# Editing an antibody Fv against cystatin A

Target, cystatin A: MMPGGLTEAKPATPEIQEIANEVKPQLEEQTNQSFEEFEAVEYKTQVVAGINYYIKVRVGHNTYIHMKIFKPLPQQRQSLTLTGYQTDKSKEDELTGF

Starting Fv, numbered sequentially along each chain: VH: QVQLVQSGAEVKKPGSSVKVSCKASGGTISVYAMHWVRQAPGQGLEWMGEIWAGAVYTDYNQRFKGRVTITADESTSTAYMELSSLRSEDTAVYYCARAKSLSLIYRIEIWGQGTLVTVSS VL: DIVMTQTPLSLSVTPGQPASISCRSSQSLLHSNGNNLLHWYLQKPGQSPQLLIYEASNRFSGVPDRFSGSGSGTDFTLKISRVEAEDVGVYYCMQDLQSPYTFGQGTKLEIK

In silico complex, binder last:
Amino acid sequence: MMPGGLTEAKPATPEIQEIANEVKPQLEEQTNQSFEEFEAVEYKTQVVAGINYYIKVRVGHNTYIHMKIFKPLPQQRQSLTLTGYQTDKSKEDELTGF
Amino acid sequence: QVQLVQSGAEVKKPGSSVKVSCKASGGTISVYAMHWVRQAPGQGLEWMGEIWAGAVYTDYNQRFKGRVTITADESTSTAYMELSSLRSEDTAVYYCARAKSLSLIYRIEIWGQGTLVTVSS
Amino acid sequence: DIVMTQTPLSLSVTPGQPASISCRSSQSLLHSNGNNLLHWYLQKPGQSPQLLIYEASNRFSGVPDRFSGSGSGTDFTLKISRVEAEDVGVYYCMQDLQSPYTFGQGTKLEIK
Repeated sequence: MMPGGLTEAKPATPEIQEIANEVKPQLEEQTNQSFEEFEAVEYKTQVVAGINYYIKVRVGHNTYIHMKIFKPLPQQRQSLTLTGYQTDKSKEDELTGF
Repeated sequence: QVQLVQSGAEVKKPGSSVKVSCKASGGTISVYAMHWVRQAPGQGLEWMGEIWAGAVYTDYNQRFKGRVTITADESTSTAYMELSSLRSEDTAVYYCARAKSLSLIYRIEIWGQGTLVTVSS
Repeated sequence: DIVMTQTPLSLSVTPGQPASISCRSSQSLLHSNGNNLLHWYLQKPGQSPQLLIYEASNRFSGVPDRFSGSGSGTDFTLKISRVEAEDVGVYYCMQDLQSPYTFGQGTKLEIK
């Protein structure tokens, strides 16, 4: 395993949107909200024993949520997990490690 | 819909190497494990190995260790399998494969069209 | 390596009749998460393999319900309730519990 720093921000791809959508139910449960808009706009990654994804998702007009999502190594045979989030973010707020 | 598109058929001499490409349409390959499986004419399926580019993780069937190298280029969404020191027994169709969706990213669910590699003198 | 043994290796079936294919592994395929990591694939003539059944008993997206899988541990069965002409090909079981991932020898299904 190689301990990884957080990458530079990259524009979201269809795969990143798919990751966001996969954990959306977990986010909705934990925030007790339903999100009609849920557009991934950018992301950072961090190599761990698997990958942490930090995804900025637009959920309204200048209203963003930063999500931390863990993708385990294949041998763990486990689904993606929402491991943290930060609400009430703006477009200008930078994704950080949390 | 995600498609895996592989490079074309190749004819090789014994002792040489071959590098087969597999491009995933519509995105980055770092999200999924990409597998390589081969099938000799009239024979069954044989798993060669896998790569998770984003996790910097590879795993090889020990039967091929030392001769197979699996790599990925995230900028082009392309995985590669290189087999060296080719023998006539390596004549086979080589497939790439990966999961269809993120629910279980490690599974072999969708397959490329296959690449015939013929090794003959 | 986990050895996967299929029986029969060849099967000739009248259309509309059932078919059954057995797969036995040399060790248990039950993962600590409760799932049996045993999958079934069909390779139709001239095509790439396609997933039919995952984790012993779950039909993959788009697979007709005439296909069903069962079994646990080391003994697994694929059943086709009524064979159709489009079902012709070679059926493989595969395990991904432990590297290297391994396939059965294949069962060729033909229409008679």

All structures and effects on binding described here were predicted by computation, not measured.

## The heavy-chain loops and CDR-L3

Round 1 combined heavy-chain S101R and S103D in CDR-H3, and predicted binding stayed about the same. S101 had brushed target E18, whereas arginine found no steady partner. Position 103 went from grazing target E22 to grazing both E22 and K71, and heavy-chain A55 lost its packing against target I51. Neither new charge formed a salt bridge, and the starting design remained the current lead.

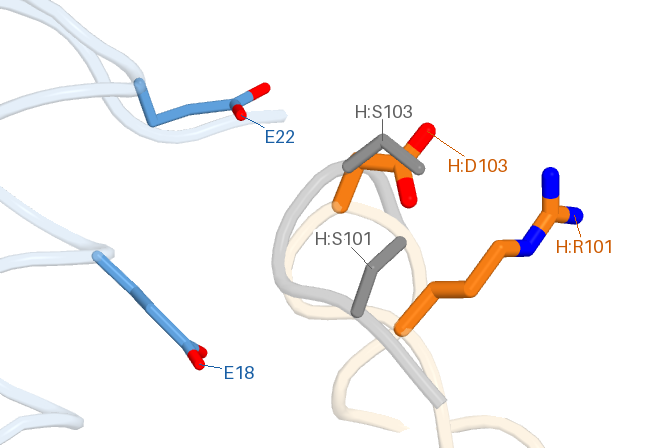
Heavy-chain S101R and S103D, with old side chains in gray, new ones in orange, and target E18 and E22 in blue. The close-ups each come from a single predicted structure, whose polar contacts are dashed; the text counts only contacts that most of the models share.

In round 2, heavy-chain V56G in CDR-H2 was predicted to bind about as well as the current lead. Neither residue made a steady target contact. Elsewhere, heavy-chain Y106 gained contacts with target P72 and L73, and light-chain D96 packed against target R77, without evident benefit. Valine stayed.

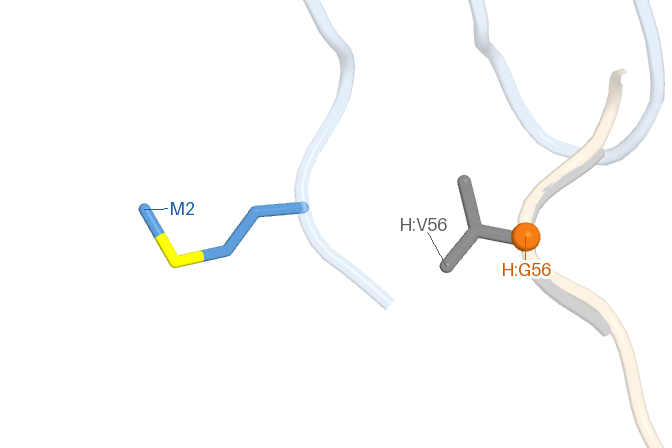
Heavy-chain V56G, shown with target M2.

Round 3 paired heavy-chain T28K with light-chain D96E, and the pair was predicted to weaken binding. T28, in CDR-H1, had rested against target E15 and made a backbone hydrogen bond to it. D96, in CDR-L3, had made a backbone hydrogen bond to target R77. The variant could not be placed reliably on the target, and neither edit could be singled out. Both were dropped.

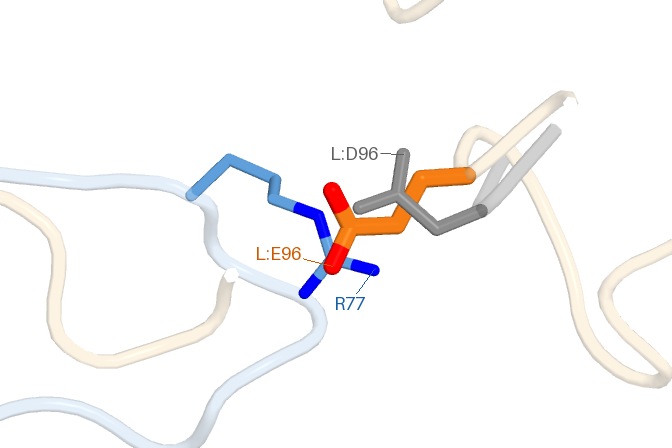
Light-chain D96E, shown with target R77.

Light-chain D96S, alone in round 4, was predicted to bind worse and was discarded. Again the binding geometry was uncertain. Serine could in principle make the same backbone hydrogen bond, so the aspartate side chain probably mattered too, perhaps by placing negative charge near target R77.

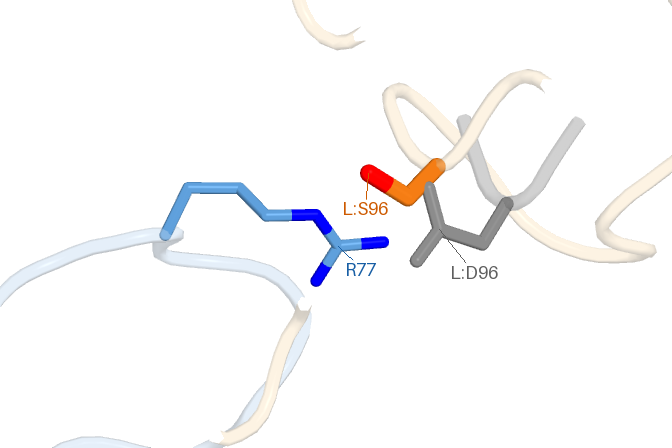
Target R77 and the light-chain D96S edit.

Round 5 introduced heavy-chain W52V in CDR-H2, with little change in predicted binding. Tryptophan had lain across target K71, P72, L73 and P74, while valine reached only P74. The large ring apparently contributed less than its footprint suggested. The current lead was unchanged.

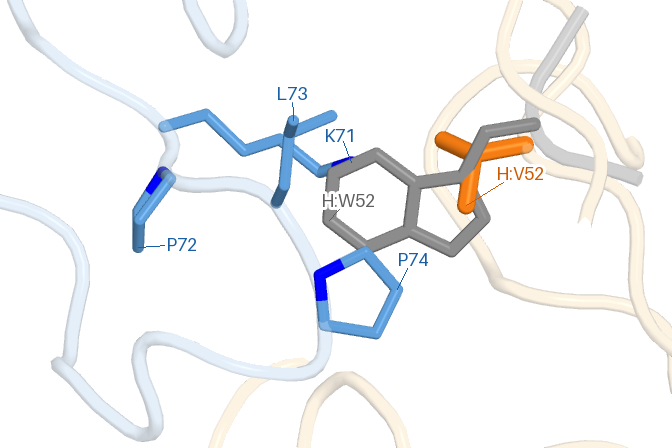
Heavy-chain W52V with target K71, P72, L73 and P74.

## Along CDR-H3

In round 6, heavy-chain S103G was predicted to strengthen binding and was carried forward. Serine had only grazed target E22, while glycine also came lightly against target R77, Q78, S79 and L80. Having no side chain may have let the loop settle closer to this stretch. Heavy-chain T28, V31 and Y32 gained packing against target T13, I16 and E15, respectively. In exchange, heavy-chain Y57 left target L73 and P74, and light-chain N33 lost its hydrogen bond to the target R77 backbone.

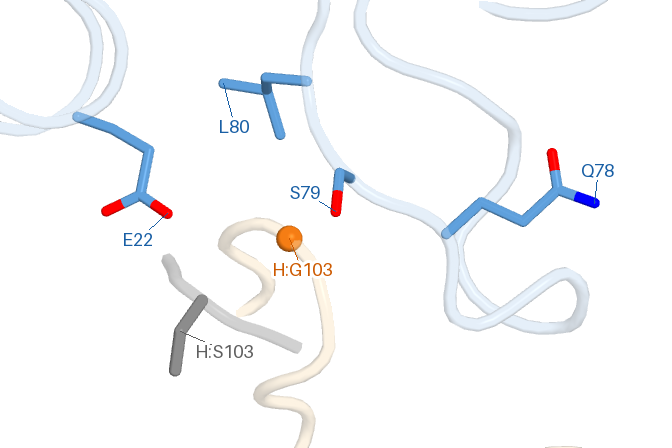
Heavy-chain S103G with target E22, Q78, S79 and L80.

Round 7 made heavy-chain G103A, which was predicted to bind more weakly than the current lead. Alanine held no steady target contact. Heavy-chain I105 and light-chain L37 gained packing, but heavy-chain V31 and R98 lost theirs against target I16 and E15, and heavy-chain S101 lost a backbone hydrogen bond to target K71. Even a methyl group seemed to disturb the fit, so glycine stayed.

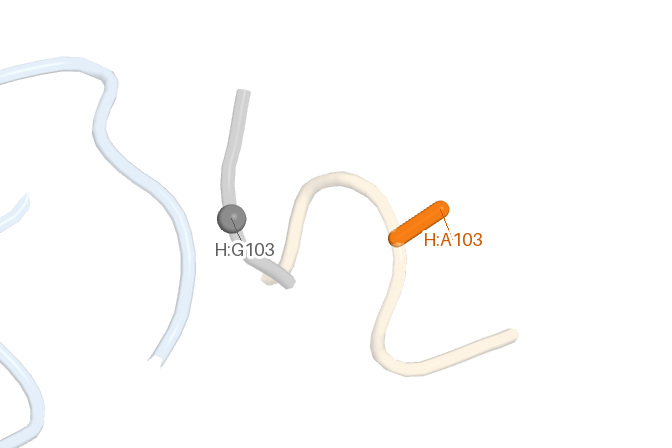
Heavy-chain G103A, with the old binder laid onto the new pose and no target residue near enough to draw.

With heavy-chain S101N in round 8, the Fv was predicted to bind more tightly and became the current lead. Asparagine kept the backbone hydrogen bond to target K71 and added packing against it. Heavy-chain L104 gained a backbone-to-backbone hydrogen bond with target Q78 and packed against S79, while heavy-chain Y57 returned to target P74. The somewhat larger polar side chain may have filled space beside the lysine and steadied the loop.

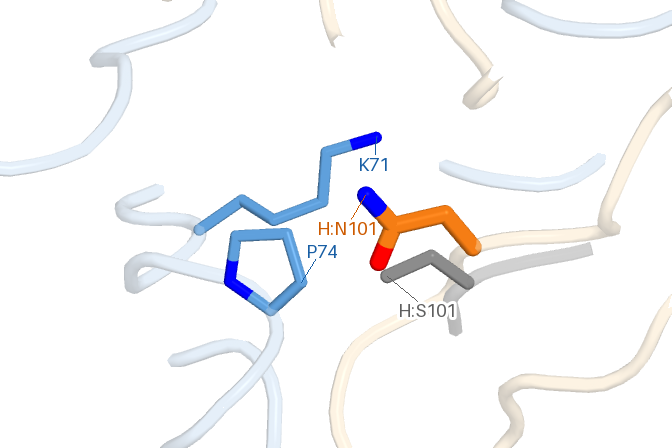
Heavy-chain S101N with target K71 and P74.

Heavy-chain K100R, in round 9, was predicted to weaken binding and was not kept. Both lysine and arginine formed a salt bridge with target E18, so the contacts did not explain the difference.

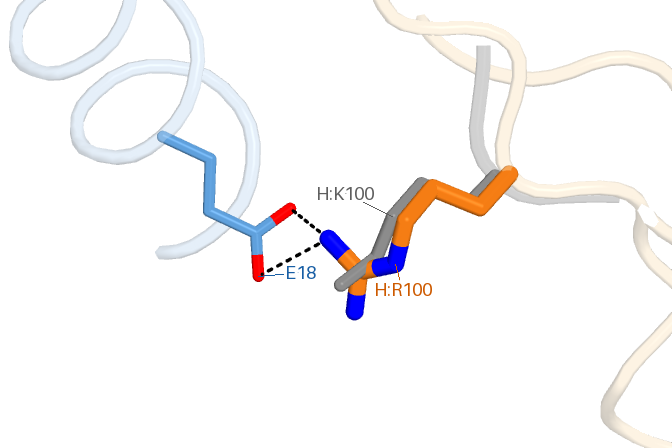
Heavy-chain K100R, shown with target E18.

## CDR-H1, CDR-H3 and the light-chain loops

Round 10 tried heavy-chain A33P in CDR-H1, and the variant was predicted to bind much as before. Alanine had no steady target contact, and proline only skimmed target P74. The rigid ring appeared to be tolerated, but the current lead stood.

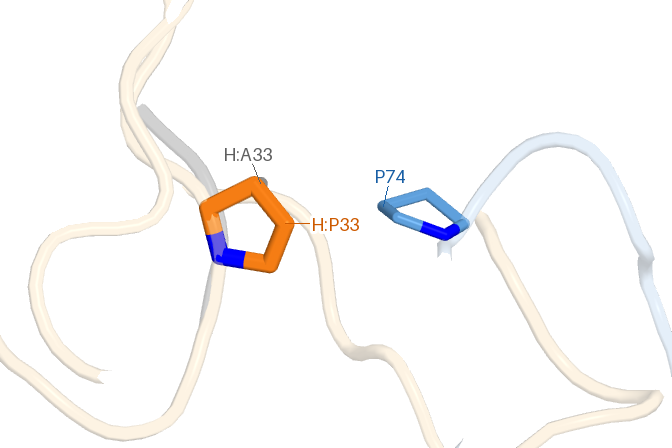
Heavy-chain A33P, shown with target P74.

Round 11 combined heavy-chain R98T and light-chain D96K, and the result was predicted to bind far worse. In the current lead, R98 packed against target E15 and formed a salt bridge with it, while D96 held target R77 through a salt bridge and a backbone hydrogen bond. No reliable pose emerged for the variant. Removing one charge pair and making another repulsive was a plausible cause, though the two effects could not be separated. Neither edit was kept.

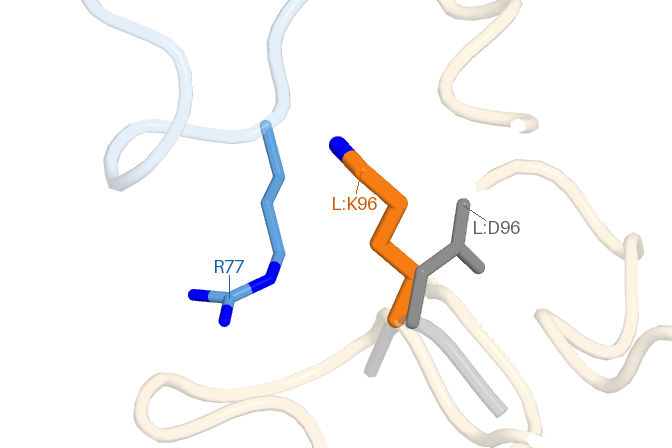
Light-chain D96K, shown with target R77.

In round 12, heavy-chain G103S was predicted to weaken binding greatly. Glycine had lightly touched target K71, R77, Q78 and L80, but serine grazed only E22. Heavy-chain N101 lost its packing against target K71, and heavy-chain L104 lost its hydrogen bond to target Q78 and its packing against S79. These gains from round 8 therefore seemed to depend on glycine, which was retained.

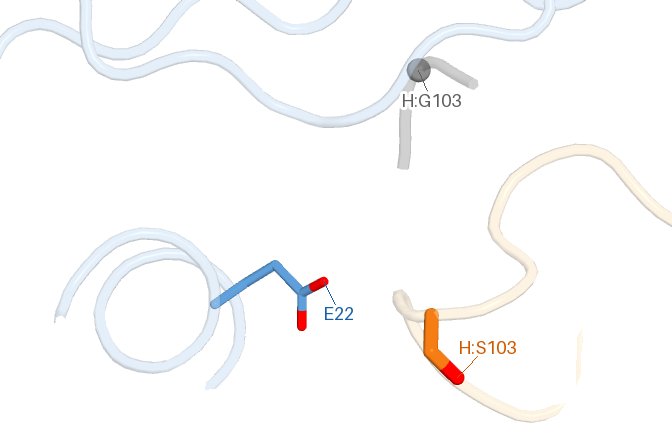
Heavy-chain G103S and target E22, with the old binder laid onto the new pose.

Light-chain N33Y in CDR-L1, the edit in round 13, left predicted binding essentially level. Asparagine had hydrogen-bonded to the backbone of target R77, whereas tyrosine made only glancing contact with that residue. This bond appeared dispensable, although the current lead kept asparagine.

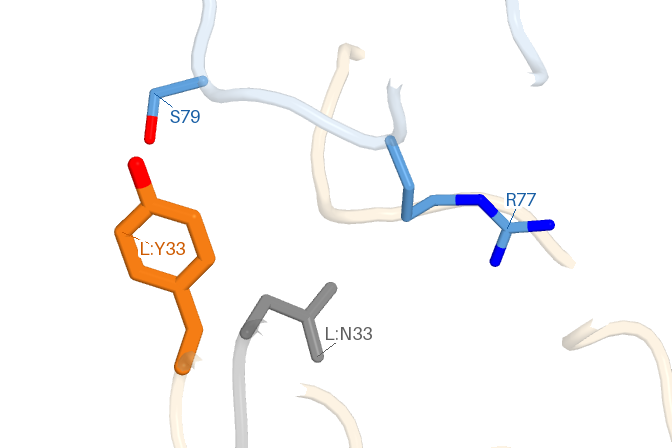
Light-chain N33Y with target R77 and S79.

## CDR-H1 and CDR-H2

Round 14 brought together heavy-chain A33P and W52P. The pair was predicted to bind better, and both edits entered the current lead. W52 had packed against target G50, I51 and K71 through P74, yet neither proline made a steady target contact. Light-chain H31 gained a hydrogen bond to the target Q75 backbone, while heavy-chain Y57 lost its contacts with target P74 and Q75.

Because A33P alone had been neutral, the gain seemed to require W52P, either by itself or together with P33. Proline restricts the backbone, so the effect may have come from loop shape.

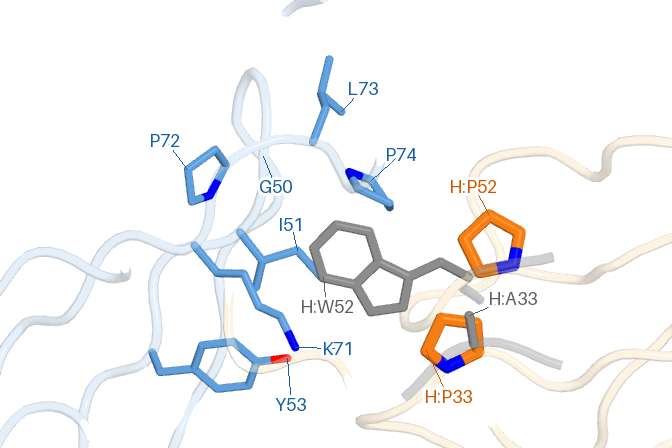
Heavy-chain A33P and W52P with target G50, I51, Y53, K71, P72, L73 and P74.

## Facing the target's helix and R77 loop

Round 15 applied heavy-chain G103S to this new background, where it was predicted to bind far more weakly. Serine replaced glycine's light contacts at target R77, Q78 and L80 with a backbone hydrogen bond to S79. However, the pose shifted, and heavy-chain T28, V31 and Y32 lost their packing against target T13, I16 and E15. The new bond apparently could not make up for the altered fit, and glycine stayed.

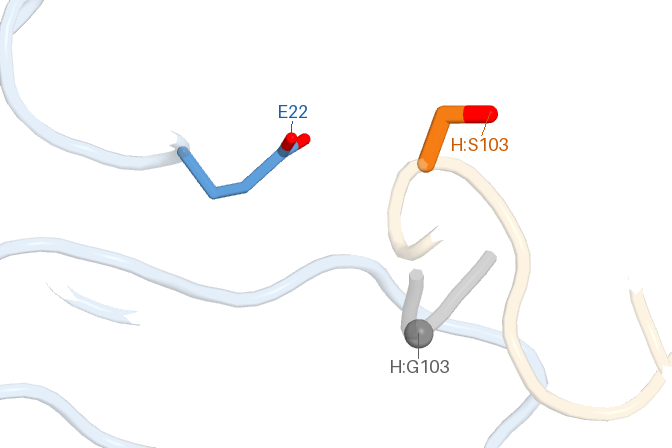
Heavy-chain G103S with target E22, the old binder superimposed on the new pose.

In round 16, heavy-chain I105L with light-chain D96G was predicted to bind much worse, and both were dropped. I105 had grazed target E22, while leucine had no steady contact. G96 preserved the backbone hydrogen bond to target R77 but lost the salt bridge, and heavy-chain N101 stopped packing against target K71. The missing charge fitted the earlier results at position 96, although the leucine could also have contributed.

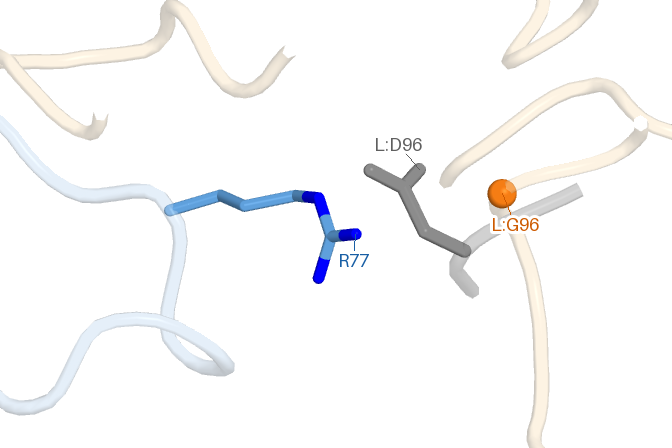
Light-chain D96G, shown with target R77.

Heavy-chain I105R, in round 17, was predicted to weaken binding. Arginine turned a marginal contact with target E22 into a salt bridge, but heavy-chain N101 and Y106 lost their packing against target K71 and P74. Accommodating the long side chain may have pulled CDR-H3 out of position. Isoleucine was retained.

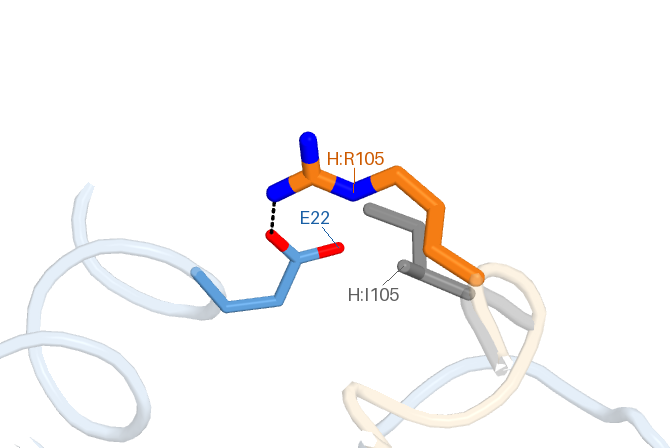
Heavy-chain I105R, shown with target E22.

Round 18 made heavy-chain Y32D in CDR-H1, and the variant was predicted to bind far more weakly. Tyrosine had packed against target E15 and hydrogen-bonded to E18, whereas aspartate scarcely reached E15. Heavy-chain T28 also lost its backbone hydrogen bond to target E15, and heavy-chain N101 its packing against target K71. A short acidic side chain probably suited these glutamates poorly, removing the ring while adding repulsion. The edit was discarded.

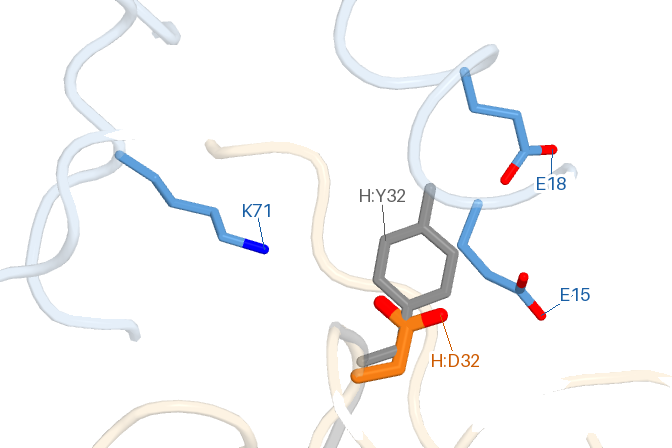
Heavy-chain Y32D with target E15, E18 and K71.

## The whole interface

The best design came from round 14 and was predicted to bind far better than the start, with a confidently modelled interface. It carried heavy-chain A33P, W52P, S101N and S103G, and an unchanged light chain.

Final Fv: VH: QVQLVQSGAEVKKPGSSVKVSCKASGGTISVYPMHWVRQAPGQGLEWMGEIPAGAVYTDYNQRFKGRVTITADESTSTAYMELSSLRSEDTAVYYCARAKNLGLIYRIEIWGQGTLVTVSS VL: DIVMTQTPLSLSVTPGQPASISCRSSQSLLHSNGNNLLHWYLQKPGQSPQLLIYEASNRFSGVPDRFSGSGSGTDFTLKISRVEAEDVGVYYCMQDLQSPYTFGQGTKLEIK

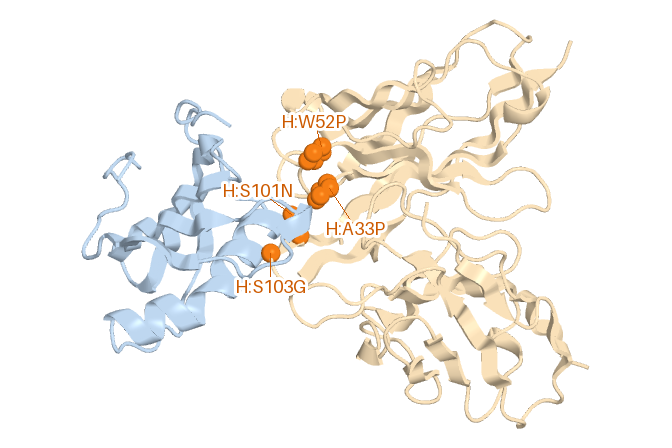
The final complex, with cystatin A in pale blue, the Fv in pale orange and side chains that differ from the start as orange spheres.

Against the target's acidic helix, the predictions favored positive charge supported by packing. Heavy-chain R98 and K100 paired with target E15 and E18, with lysine preferred to arginine at 100. Heavy-chain T28, the aromatic Y32 and the hydrophobic V31 and L102 covered the surrounding surface. Around target R77, the favored arrangement was aspartate at light-chain 96, with packing from light-chain H31 and L37 and heavy-chain Y106.

Between these regions, the predictions favored glycine at heavy-chain 103 and asparagine at 101, which appeared to seat CDR-H3 against target K71 and Q78. They also favored the proline pair at heavy-chain 33 and 52 over the original alanine and tryptophan.

The predictions argued against even small side chains at heavy-chain 103, aspartate at heavy-chain 32, and replacing light-chain D96. They also disfavored new salt bridges or hydrogen bonds that came at the cost of the packing made by CDR-H1 and CDR-H3.